Refining an antibody Fv against ribosomal RNA large subunit methyltransferase H

The binder covers a mostly helical surface of bacterial ribosomal RNA large subunit methyltransferase H, bordered by a loop and a strand, where small and hydrophobic residues lie among charged ones. All structures and outcomes here come from computer prediction, not from laboratory measurement.

Target: MAKMIFLTVGSLKNKACLALQEEYLGRIRHYTSCELIEARDATQKIPESENLLKKIGSGDFVVLLDEKGKTVSSTGLAQQIQKWNGQGLKRVVWIVGGAFGVAEEIKKKANLVLSLSSLTLPHELARVVFFEQIYRAFTILKGEKYHHE

Starting Fv: VH: DVQLQESGPSLVKPSQTLSLTCSVTGDSIAGKLWSWIRKFPGNRLEYMGFVKNPERKDYNPSLKSRISITRDTSKNQYYLDLNSVTTEDTATYYCANYHLDYWGQGTLVTVSA VL: DIVLTQSPATLSVTPGNSVSLSCRASQSVTASLHWYQQKSHESPRLLIKYTLLSASGIPSRFSGSGSGTDFTLSINSVETEDFGMYFCQQSKSKIATFGGGTKLEIK

The two are predicted to dock like this:
Amino acid sequence: MAKMIFLTVGSLKNKACLALQEEYLGRIRHYTSCELIEARDATQKIPESENLLKKIGSGDFVVLLDEKGKTVSSTGLAQQIQKWNGQGLKRVVWIVGGAFGVAEEIKKKANLVLSLSSLTLPHELARVVFFEQIYRAFTILKGEKYHHE
Amino acid sequence: DVQLQESGPSLVKPSQTLSLTCSVTGDSIAGKLWSWIRKFPGNRLEYMGFVKNPERKDYNPSLKSRISITRDTSKNQYYLDLNSVTTEDTATYYCANYHLDYWGQGTLVTVSA
Amino acid sequence: DIVLTQSPATLSVTPGNSVSLSCRASQSVTASLHWYQQKSHESPRLLIKYTLLSASGIPSRFSGSGSGTDFTLSINSVETEDFGMYFCQQSKSKIATFGGGTKLEIK
């Protein structure tokens, strides 16, 4: 099973979002090896994206979360994770950009660009929604009662 | 609802192995992390370790090589073995899930000659 | 290891009054700090997880606050069933640690 790297920009400042992030990360660790990497934020998009780029290794399968990416359902996200496990990937790097979004160089490195919602969300809330959906995807794969369809 | 129940001896002699069983009902133990905790006289709680499977487990360094936590998914049980016990191992032993939101009732184990 | 120091060791209160219990960590645990109640002859009961999130079925008079190294459990309008031991616990490290506890007793 591939290791999941959650590559994000900076630390969460909202205490409620931070608590929810830590809770969902704790739940995800039940299912898979994962690591949160908080790249240094910046005042501009390009320097901030350069900080993200330093954390991406050669051979990483890169998933970019972008509101204009391909929209997926919760079951579709679970199916995607199952597909990667069947492909023998070693590392899947999920990029959650900051308030500025990401530079084109990041988009060019992405193997997949996904959107979890057609709605525009504040970046800290979007990060929490992302972790909740990863957790939900694992409960779907294990047939657990958390997800109702 | 998930329920956990400890079982095993209440009295163990020094130098012997303390062996406890946790029986889990209401959920499968497969694919999840399960913990042992103990509470000493004087209200000090100590996290002992967790198990998911042979490749994913970890133990409190204070227990070094004396501790082993194992599981049997066909019985939906997991186990604590604590070797070479002394009177300082007298405590109430709890099984719990990894997140420590479901606890067993606890079992007092006294180590005495 | 991450040491959790709880204060005070004992807190006496008249039912109906409010109290605050303190937990200080020797290093940052971010938000991974949890609070438990343990009454005599019972197992620990999770009250607050991840600093400020209520566990299932916990009365709203219990709340948590803090971050990093300094954390507080608040009990608004203490009831007679609230007397007992309170422990904090961190899950930042692989091997959890607990505070020494605060005994909440009737004044």

HC and LC denote the binder's heavy and light chains, and residues are numbered sequentially along each chain. Each design is made from, and compared with, the parent sequence, meaning the best one so far.

1. For the binder carrying LC K49T, predicted association with the target is disfavored relative to the parent sequence. This framework lysine lies against target E23 and forms a salt bridge with it, although the like charge of target R27 is close by. With threonine, the complex cannot be modelled reliably. A short, neutral side chain presumably gives up more in attraction to E23 than it saves in repulsion from R27.

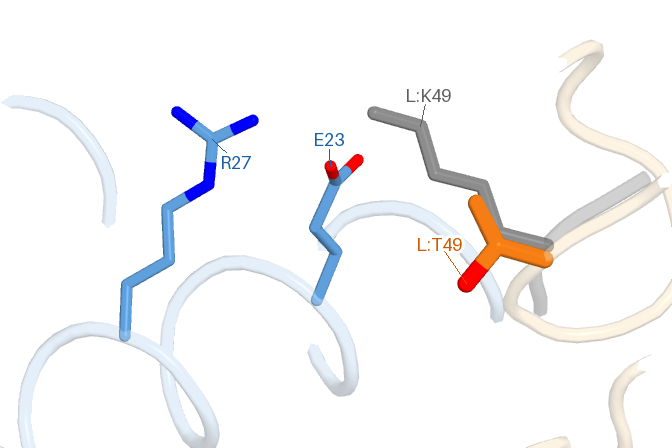
LC K49T beside target E23 and R27, with the old side chain in gray, the new one in orange and target residues in blue. Throughout, dashed lines are the polar contacts of just the one model drawn; a bond that most other predictions lack is treated as absent in the text.

2. Carrying HC H99F, the binder is predicted to attach to the target more firmly. Histidine at this CDR-H3 position rests on target G26, whereas phenylalanine also reaches target R27 and H30. Glycine leaves an open spot on a helix, and the larger, less polar ring probably covers that spot and its neighbors better. This design becomes the parent sequence.

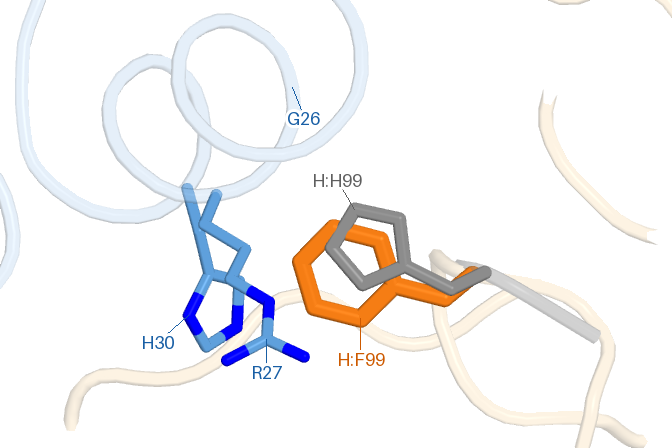
HC H99F with target G26, R27 and H30.

3. The next changes are HC G31S + LC A31V, and predicted affinity is maintained. In CDR-H1, a glycine that grazes target H30 gives way to a serine touching target K142. In CDR-L1, valine keeps alanine's contact with target L18 and adds A19, but the hydrogen bond from LC S32 to target E22 disappears. Gains and losses may cancel, and neither change is kept.

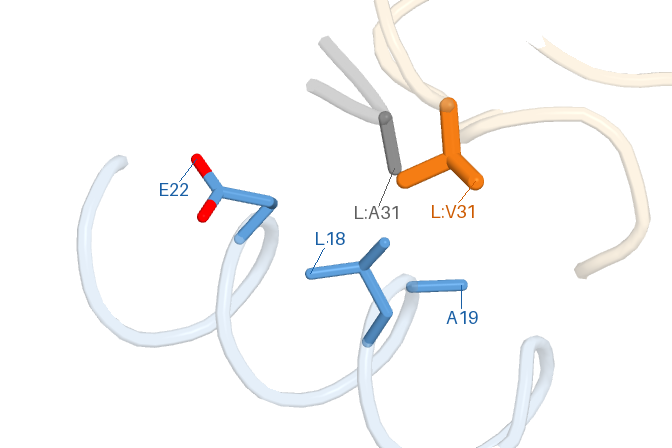
LC A31V with target L18, A19 and E22.

4. Think of LC T30L as a neutral change for predicted binding. Threonine in CDR-L1 only brushes target E22, while the longer leucine settles against it. Nonpolar contact with an acidic residue appears to be worth little by itself here, and the parent sequence stands.

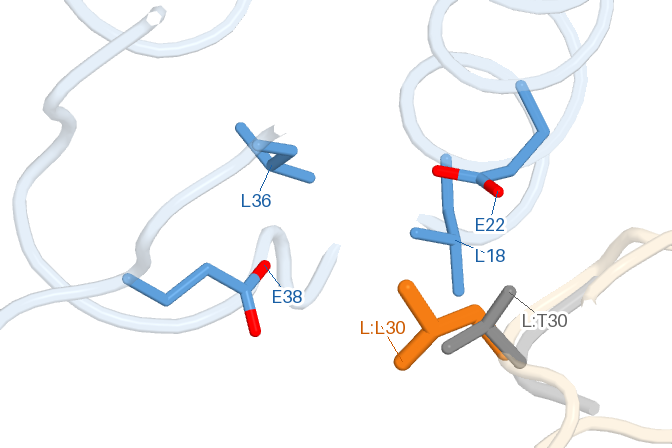
LC T30L with target L18, E22, L36 and E38.

5. It would seem that HC L33A + HC Y98F leaves predicted affinity about where it was. Alanine in CDR-H1 gives up leucine's side-chain contact with target H30 but keeps the backbone hydrogen bond to it. In CDR-H3, phenylalanine meets H30 where tyrosine has no lasting contact, while HC F99 leaves target G26. The contacts seem to be redistributed without net benefit, and the pair is not retained.

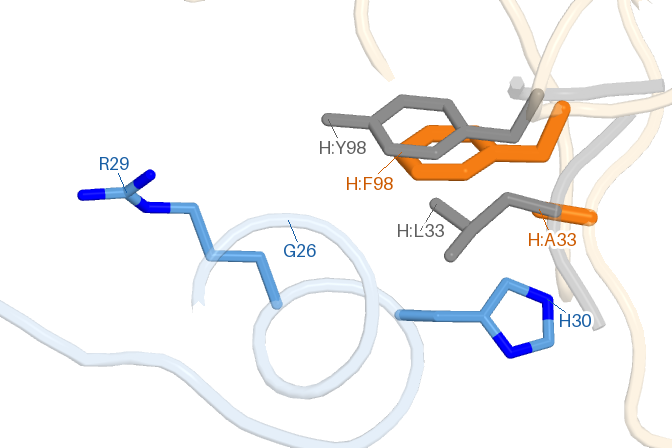
HC L33A + HC Y98F with target G26, R29 and H30.

6. With LC K94E, predicted association is on par with the parent sequence. Neither residue at this CDR-L3 position touches the target consistently, which probably explains why reversing the charge matters so little. The backbone hydrogen bond from HC L33 to target H30 drops out, with no evident link to the change. Lysine stays.

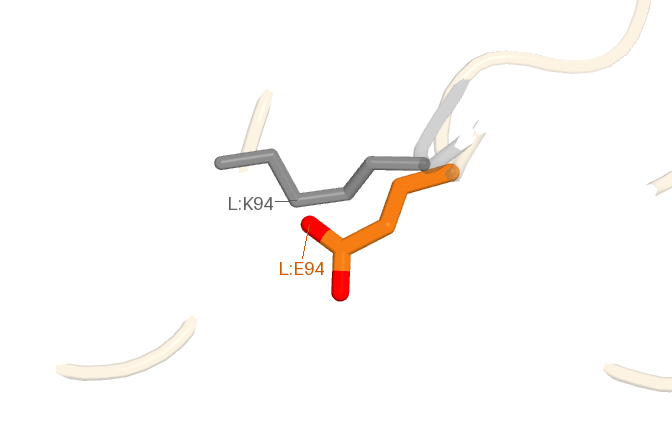
LC K94E, with no target residue near enough to be drawn.

7. Carrying LC Y50E, the binder is expected to attach far less firmly. The CDR-L2 tyrosine lies across target A19, E22 and E23, and its replacement yields no dependable model of the complex. Losing the ring's close fit to the helix is a likely cause, perhaps aggravated by placing a negative charge beside the target's glutamates. The change is rejected.

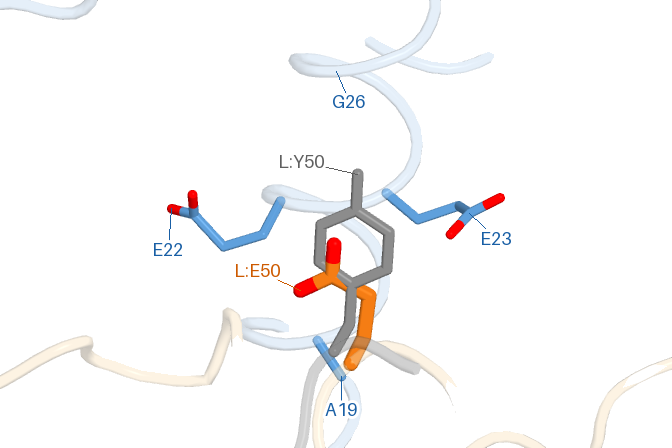
LC Y50E with target A19, E22, E23 and G26.

8. Next comes HC L33I + LC K92T, with predicted affinity maintained. Isoleucine preserves both the side-chain contact and the backbone hydrogen bond to target H30, as suits a close relative of leucine. In CDR-L3, threonine loses lysine's marginal contact with target E22, and elsewhere HC F99 slips off target G26. These losses appear minor, but the parent sequence remains in place.

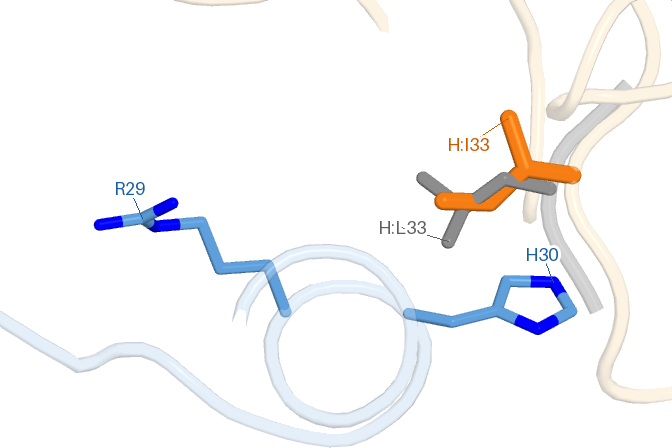
HC L33I with target R29 and H30.

9. Think of LC Y50W + LC L52I as a large downgrade to predicted binding. In the parent sequence, the tyrosine covers target A19, E22 and E23, and the CDR-L2 leucine lies on target K15 and A19. The new design has no trustworthy placement on the target. The bulkier ring or the differently branched isoleucine could spoil the fit, and their effects cannot be separated. Both are discarded.

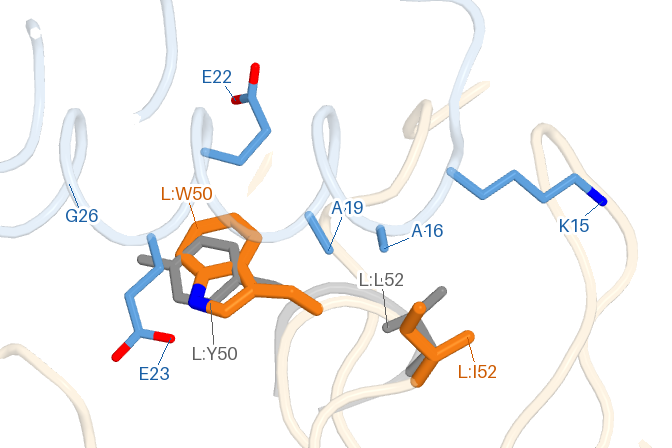
LC Y50W + LC L52I with target K15, A16, A19, E22, E23 and G26.

10. It would seem that LC A31W + LC Y50N leaves predicted affinity much lower. A large ring replaces the small alanine against target L18, and a short amide replaces the tyrosine spanning target A19, E22 and E23. No reliable complex emerges. Loss of the tyrosine could be enough, judging by design 7, though crowding by tryptophan may contribute. Neither change is kept.

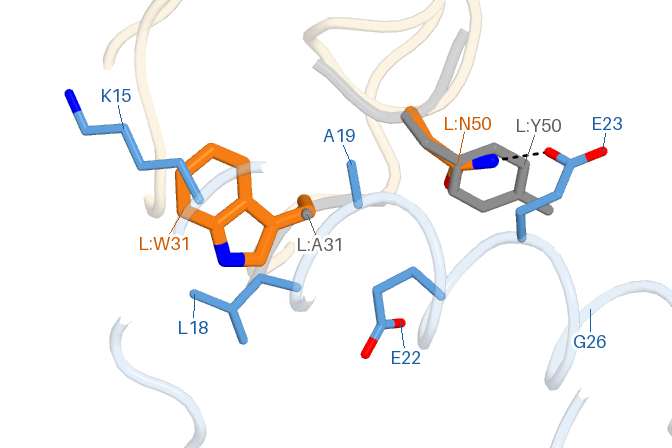
LC A31W + LC Y50N with target K15, L18, A19, E22, E23 and G26.

11. For the binder carrying LC A31M, predicted association matches that of the parent sequence. The flexible methionine extends alanine's contact with target L18 to K15 and A19. As in the design containing valine here, LC S32 loses its hydrogen bond to target E22, suggesting that added bulk trades a polar interaction for nonpolar contact. Alanine stays.

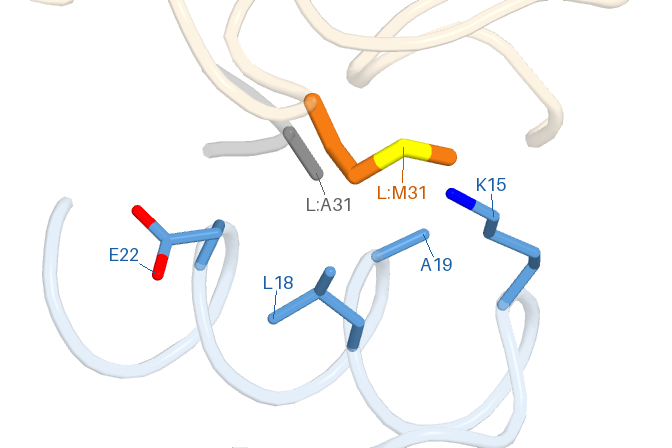
LC A31M with target K15, L18, A19 and E22.

12. Carrying LC T30L + LC L53F, the binder is predicted to attach more firmly. LC L30 lies against target L18 and E22, where threonine only skims E22. In CDR-L2, phenylalanine keeps leucine's contacts with target A19 and E23 and adds the hydrophobic L20. Meanwhile HC R56 gains contact with target T32, and LC Y50 leaves target A19. Since LC T30L alone is neutral in design 4, the benefit probably comes from the broader phenylalanine ring or from the two changes together. Both enter the parent sequence.

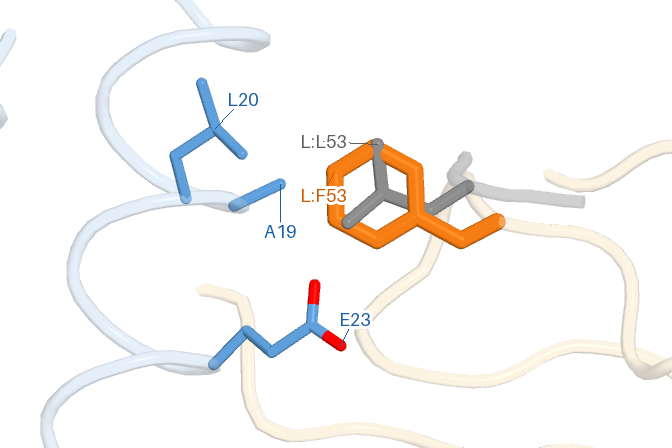
LC L53F with target A19, L20 and E23.

13. The changes are now HC Y98W + LC Y50L, and predicted affinity is sharply worsened. In the current parent sequence, HC Y98 rests on target H30, and LC Y50 on target E22 and E23. Replacing them leaves the binding arrangement uncertain. The tryptophan may share the blame, but every design lacking LC Y50 has fared similarly, which suggests a need for tyrosine's particular shape and hydroxyl. The pair is dropped.

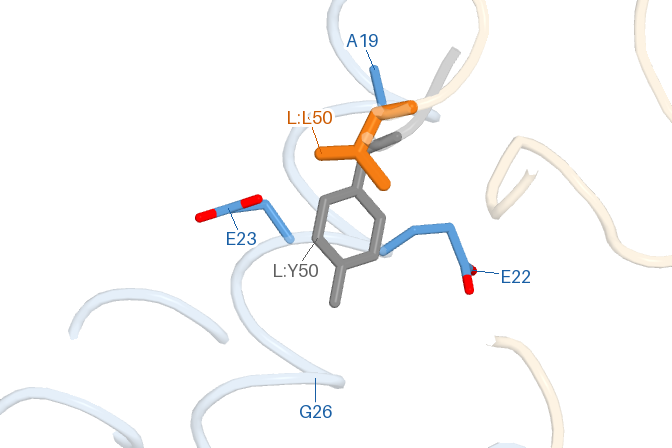
LC Y50L with target A19, E22, E23 and G26.

14. Think of HC L33G as an upgrade to predicted binding. Leucine's side-chain contact with target H30 disappears, but the backbone hydrogen bond survives. HC K52 regains a hydrogen bond to the H30 backbone that it has in the starting Fv, while HC R56 loses contact with target T32. The designs containing alanine or isoleucine here are neutral, so glycine's flexibility or lack of a side chain may let the heavy chain settle better. The change is carried forward.

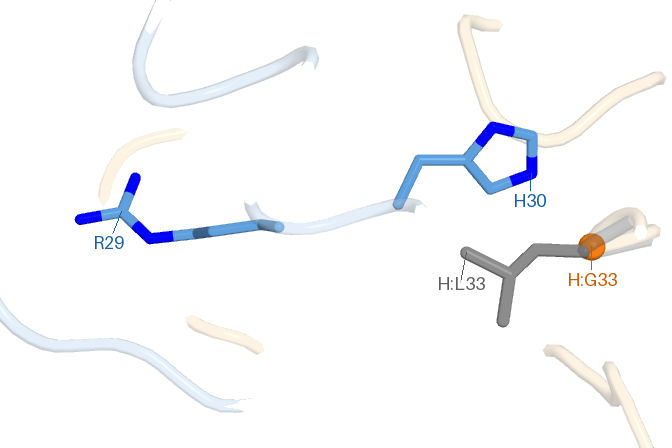
HC L33G with target R29 and H30.

15. It would seem that LC K92R leaves predicted affinity essentially unchanged. In this parent sequence, the lysine forms a salt bridge with target E22, whereas arginine lacks that bridge and sits near the like charge of target R29. The exchange looks unfavorable, and the contacts do not explain why it costs so little. Lysine is retained.

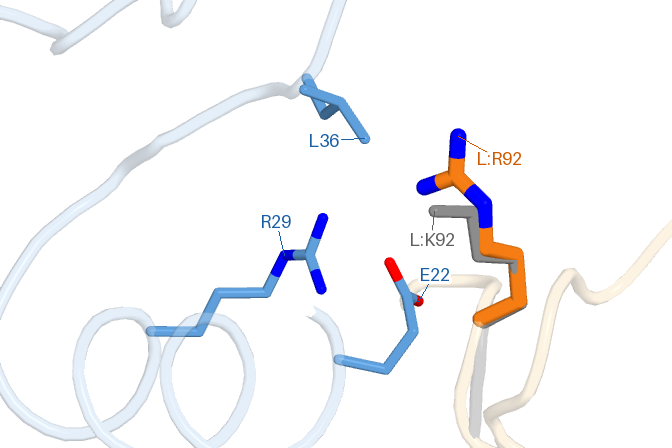
LC K92R with target E22, R29 and L36.

Design 14 is the best overall, combining HC L33G + HC H99F + LC T30L + LC L53F. It is predicted to bind far better than the starting Fv, although confidence in its modelled interface is only moderate.

Final Fv: VH: DVQLQESGPSLVKPSQTLSLTCSVTGDSIAGKGWSWIRKFPGNRLEYMGFVKNPERKDYNPSLKSRISITRDTSKNQYYLDLNSVTTEDTATYYCANYFLDYWGQGTLVTVSA VL: DIVLTQSPATLSVTPGNSVSLSCRASQSVLASLHWYQQKSHESPRLLIKYTLFSASGIPSRFSGSGSGTDFTLSINSVETEDFGMYFCQQSKSKIATFGGGTKLEIK

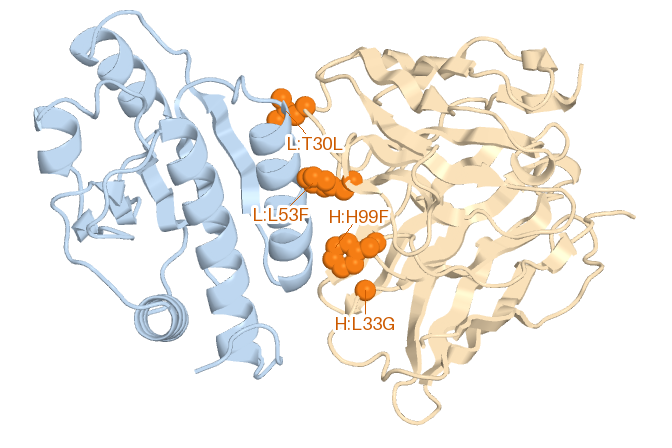
The whole final complex, with the target in pale blue, the binder in pale orange and side chains that differ from the start as orange spheres.

The predictions favor a binder that follows the target helix from K15 to H30. Around target E22 and E23, they favor tyrosine at LC 50 and a long, positive lysine at LC 49, with LC S32 and LC K92 supplying further polar contacts to E22. The patch formed by target L18, A19 and L20 suits hydrophobic side chains: phenylalanine at LC 53, adopted together with leucine at LC 30, alongside the original LC L52. A small alanine suffices at LC 31.

Near target R27 and H30, the predictions favor phenylalanine at HC 99, next to HC Y98, and glycine at HC 33, where the backbone provides the contact. HC K52 and HC R56 add hydrogen bonds to the backbone of target H30 and R29, respectively. The main things to avoid are replacing LC Y50 and losing the salt bridge from LC K49, while extra bulk at LC 31 and charge reversal at LC 94 offer no predicted gain.